Client: The target is an integron gene cassette protein from Alteromonadales.

Target sequence: MEFVIKPHDGIGLIKLGMSREQVKELFSGFFTLSDGSSDFYFDSCLQIEFENDLVDFIGVSQNINYQLMFGGIDAFDVEGITLFNAISANESESHSFNESEYIFPDQIVTLWDMDEQYDYLGNHKRKVWAQVGIGSKSYLEVANGL

Starting binder: MSDDDEKLLKRVRRFLTRFFNIMYRRFEDFGDFFERILRRHLDDDDDNDEEFREELERLLKHMIEFIERMMKRLLDFLERVWRRLRR

Consultant: The structures and outcomes here are all computed predictions about the interface, not measurements.

Client: What does R69K do? The binder's R69, on helix 2, forms salt bridges with the target's D113 and D115.

Consultant: The calculation is indifferent, so R69 stays. Lysine keeps both bridges, suggesting that either positive side chain serves this acidic loop in the starting design.

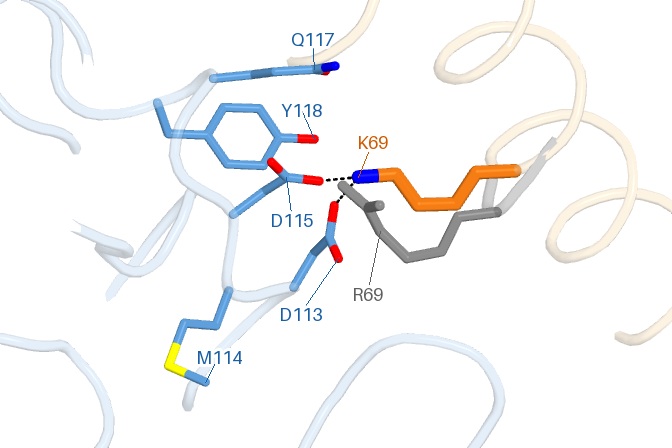
R69K near target D113, M114 and D115, with the old side chain gray, the new one orange and target residues blue. The close-ups each come from a single predicted structure, whose polar contacts are dashed; the text counts only contacts that most of the models share.

Client: What about R25I/D76A? On helix 1, R25 hydrogen-bonds to the target's D43 backbone and rests against S44 and C45. On helix 2, D76 touches target E99.

Consultant: The calculation favors the pair, making this the best design so far. I25 meets target S61, while A76 still touches E99. Alanine may relieve repulsion between two acids, and isoleucine may pack more neatly than flexible arginine, but their contributions cannot be separated.

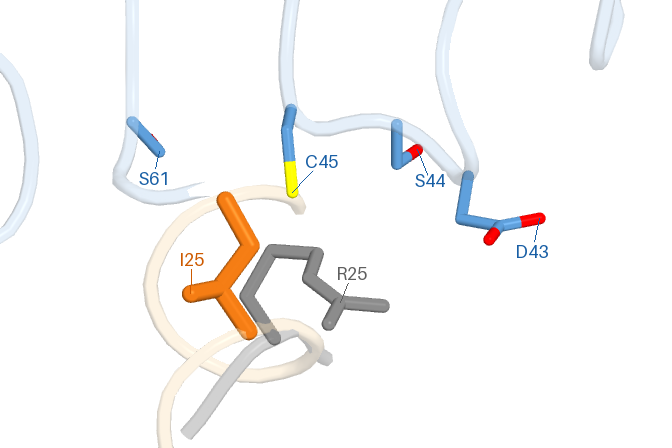
R25I beside target D43, S44, C45 and S61.

Client: And D29F/D32R, on helix 1? D29 touches the target's Q117, and D32 has no lasting contact.

Consultant: The result is about even, and neither mutation is kept. F29 lies against target Q62, Q117 and Y120, and R32 reaches Y120. Losses elsewhere, including binder R36's hydrogen bond to the target's D119 backbone, may offset the added packing.

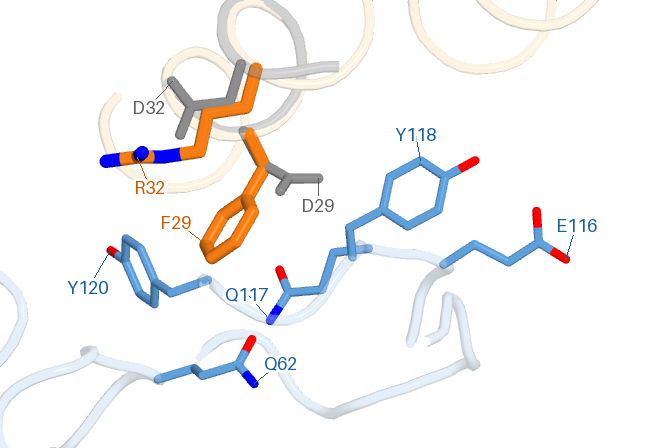
D29F/D32R with target Q62, E116, Q117, Y118 and Y120.

Client: How does R73I fare? This helix 2 arginine touches the target's S100 and forms a salt bridge with D113.

Consultant: It is favored, and joins R25I/D76A in the best design so far. Isoleucine gives up the bridge but still touches both residues and adds target W112. Nonpolar packing against that tryptophan is probably worth more than the charge pair, especially as binder R69 already serves D113.

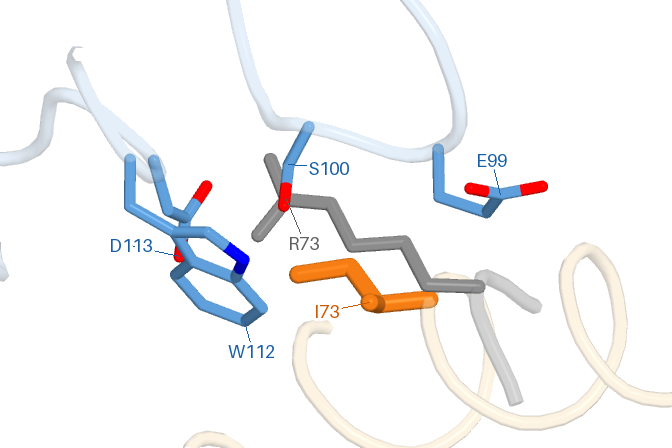
R73I among target E99, S100, W112 and D113.

Client: What happens with R18Q/D32R? D32 has no steady partner, but R18, on helix 1, packs against target F57 and W112, pairs with E101, and hydrogen-bonds to Q131 and Y139.

Consultant: The calculation sees little difference, so neither is adopted. Q18 retains W112 and the Y139 hydrogen bond, while R32 touches target Y120. Glutamine may preserve enough of arginine's role, or R32 may compensate.

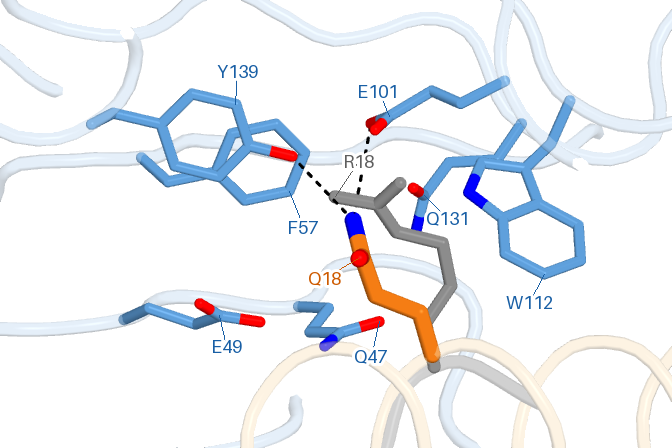
R18Q with target F57, E101, W112, Q131 and Y139.

Client: Suppose R69K is made in this background. R69 now hydrogen-bonds to the target's M114 backbone as well as bridging to D113 and D115.

Consultant: Here the calculation disfavors it. Lysine holds both bridges but misses the backbone bond. Arginine's broad tip can donate hydrogen bonds to several partners at once, which may matter now that the loop offers a third.

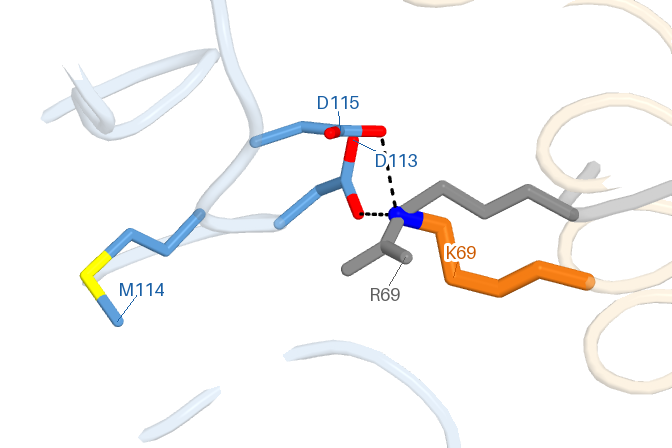
R69K beside target D113, M114 and D115.

Client: What about K10I? K10, on helix 1, pairs with the target's E51 and leans on V142.

Consultant: That mutant is disfavored. Isoleucine keeps the V142 contact but cannot form a salt bridge, so the charge appears to be a useful part of what lysine offers.

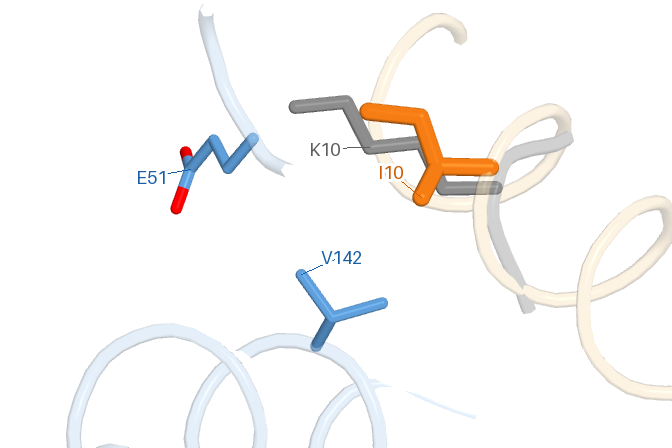
K10I with target E51 and V142.

Client: And R58E, on helix 2? R58 makes no consistent contact with the target.

Consultant: The calculation disfavors it. E58 has no steady contact either, so direct contacts do not explain this. Added negative charge might suit this acidic target poorly, but that is conjecture.

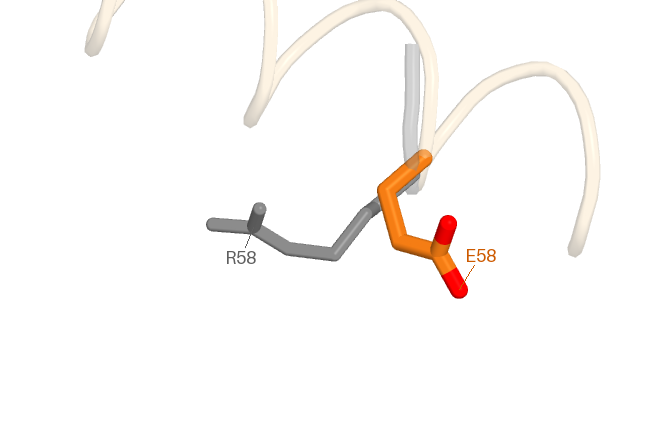
R58E, with the old binder overlaid on the new pose and no target residue close enough to draw.

Client: What does F77L do? F77, on helix 2, sits against the target's E99 and L146.

Consultant: It comes out disfavored. Leucine touches only L146, and the binder shifts, losing helix 1 contacts with target V142 and A143. The larger ring probably spans this site and helps set the binder's position.

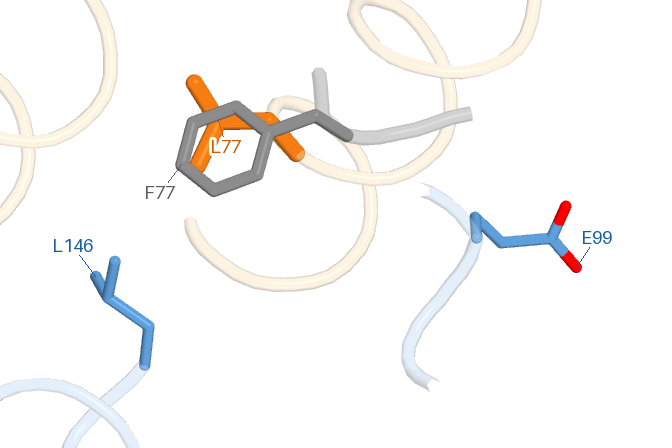
F77L beside target E99 and L146.

Client: How about R14A? R14, on helix 1, forms salt bridges with the target's E49 and D56 and lies against Y139.

Consultant: Alanine is disfavored. It only grazes E49, and both bridges and the tyrosine contact disappear. A methyl group presumably offers too little reach, and no charge, for this acidic patch.

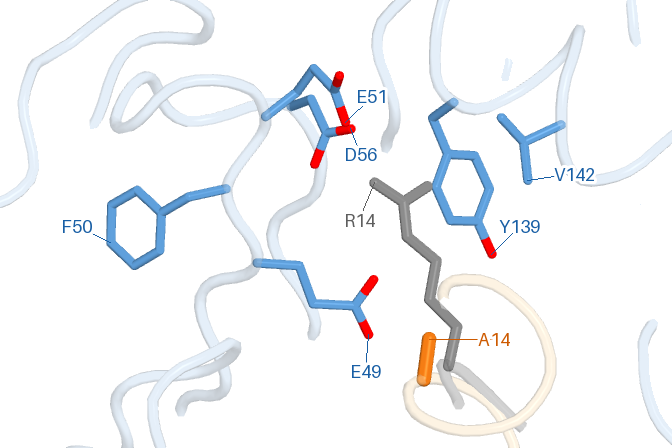
R14A with target E49, D56 and Y139.

Client: And R14Q/D29F? R14 has those same partners, while D29 now touches target Y120 and hydrogen-bonds to H124.

Consultant: The calculation disfavors this combination. Q14 keeps Y139 but neither bridge, and F29 trades its contacts for target E116, Q117 and Y118. Losing the charge at 14 would fit the alanine result, although the missing H124 bond could also contribute.

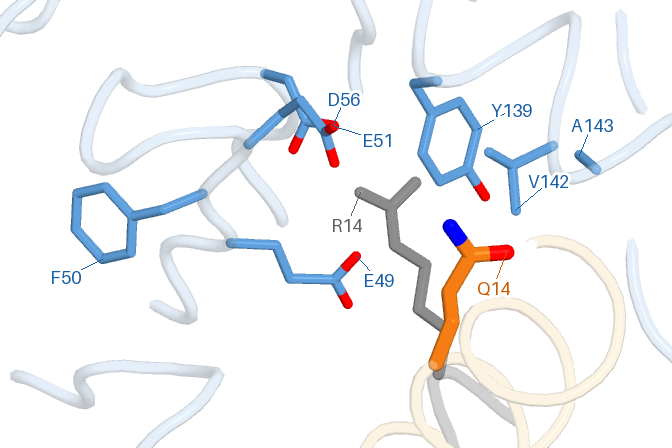
R14Q with target E49, D56 and Y139.

Client: What happens with R69Y, replacing the arginine that holds target D113, D115 and the M114 backbone?

Consultant: It is strongly disfavored. Tyrosine hydrogen-bonds to the D113 backbone and touches D115, but both salt bridges are gone. Together with the milder lysine results, this suggests positive charge is the main need here, with arginine's extra bond a refinement.

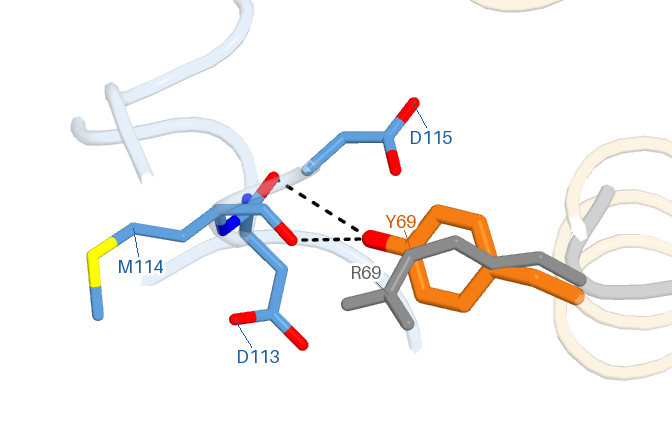
R69Y beside target D113, M114 and D115.

Client: What about R11D? R11, on helix 1, pairs with the target's E99 and packs against V142, A143 and L146.

Consultant: The calculation disfavors the reversed charge. Aspartate still touches V142 and L146 but loses A143 and the bridge. It is probably too short, and may be repelled by nearby target E99 and E101.

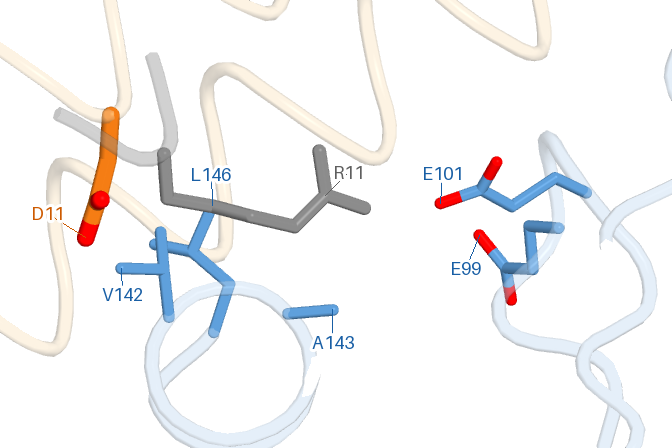
R11D among target E99, E101, V142, A143 and L146.

Client: And R18L/D29M? R18 contacts target F57, E101, W112, Q131 and Y139, while D29 contacts Y120 and H124.

Consultant: This pair is disfavored. L18 keeps only W112, and M29 moves to target Q117. Unlike glutamine, leucine cannot hydrogen-bond to Y139, which could explain the difference. However, the H124 bond is lost too, so neither mutation can be singled out.

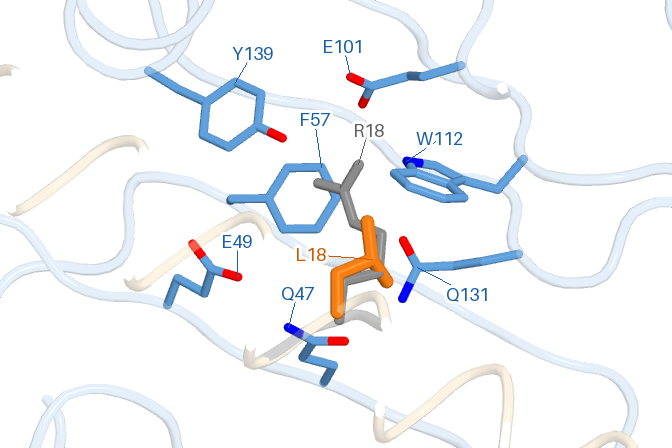
R18L with target F57, E101, W112, Q131 and Y139.

Client: How does F15V fare? F15, on helix 1, only brushes the target's W112.

Consultant: Valine is disfavored. It brushes W112 too, so its target contacts offer little explanation. The ring may support packing within the binder, and valine is also less suited to a helix.

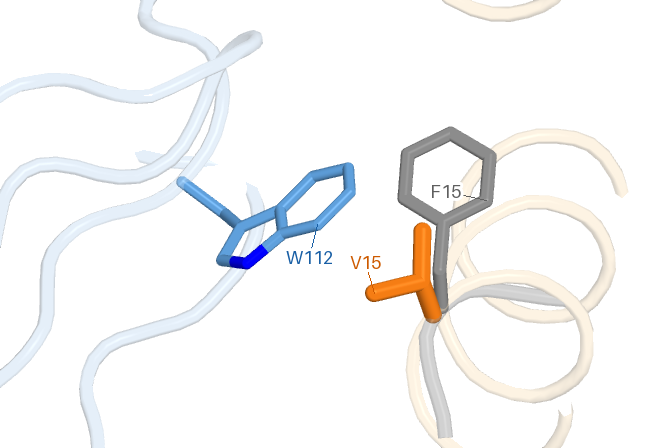
F15V near target W112.

Client: And F19Y? F19, also on helix 1, makes only marginal contact with target W112.

Consultant: The calculation disfavors it, even though tyrosine packs more fully against W112. The hydroxyl may be awkward in nonpolar surroundings. Binder I22 and I25 lose contact with target Y118 and S44 respectively, but that also happens with the neutral R18Q/D32R, so it is a weak explanation.

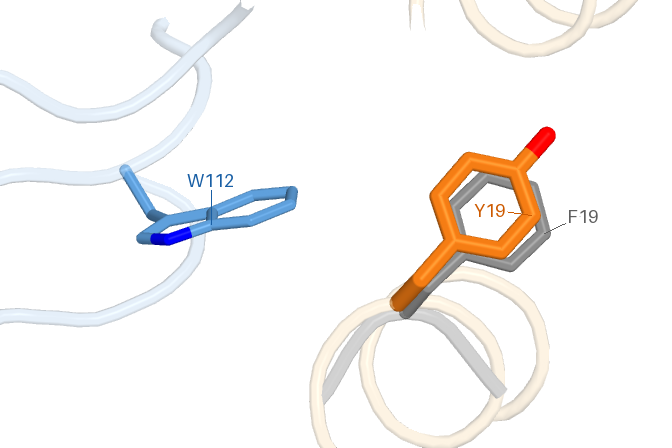
F19Y near target W112.

Client: Which design is best overall?

Consultant: The one carrying R25I/R73I/D76A. The calculation strongly favors it over the start and predicts its interface with confidence.

Final binder: MSDDDEKLLKRVRRFLTRFFNIMYIRFEDFGDFFERILRRHLDDDDDNDEEFREELERLLKHMIEFIERMMKILLAFLERVWRRLRR

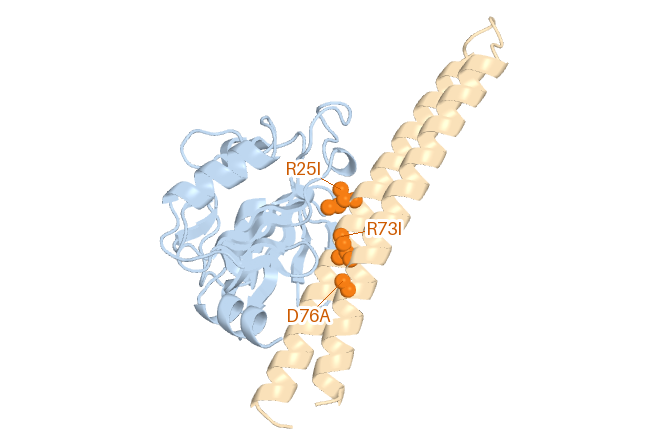
The whole final complex, with the target pale blue, the binder pale orange and side chains that differ from the start as orange spheres.

Client: What does this target want from a binder?

Consultant: The predictions favor positive side chains facing its acidic groups: K10 at target E51, R11 at E99, R14 at E49 and D56, and especially R69 at D113 and D115. Binder position 18 appears to suit a polar side chain that can hydrogen-bond to target Y139, with the caveat that it was only changed in pairs.

Alongside these, they favor nonpolar packing: I73 against target W112, and F77 across E99 and L146. I25 near target S44 and C45 and A76 near E99 are supported only as a pair, and phenylalanine is preferred to the replacements tried at binder positions 15 and 19.

The predictions argue against removing or reversing the positive charges at 10, 11, 14 and 69, shrinking F77, or making position 58 acidic. Contacts alone are an incomplete guide: extra packing from 29 and 32 brings no predicted gain, while trading the salt bridge at 73 for tryptophan packing does.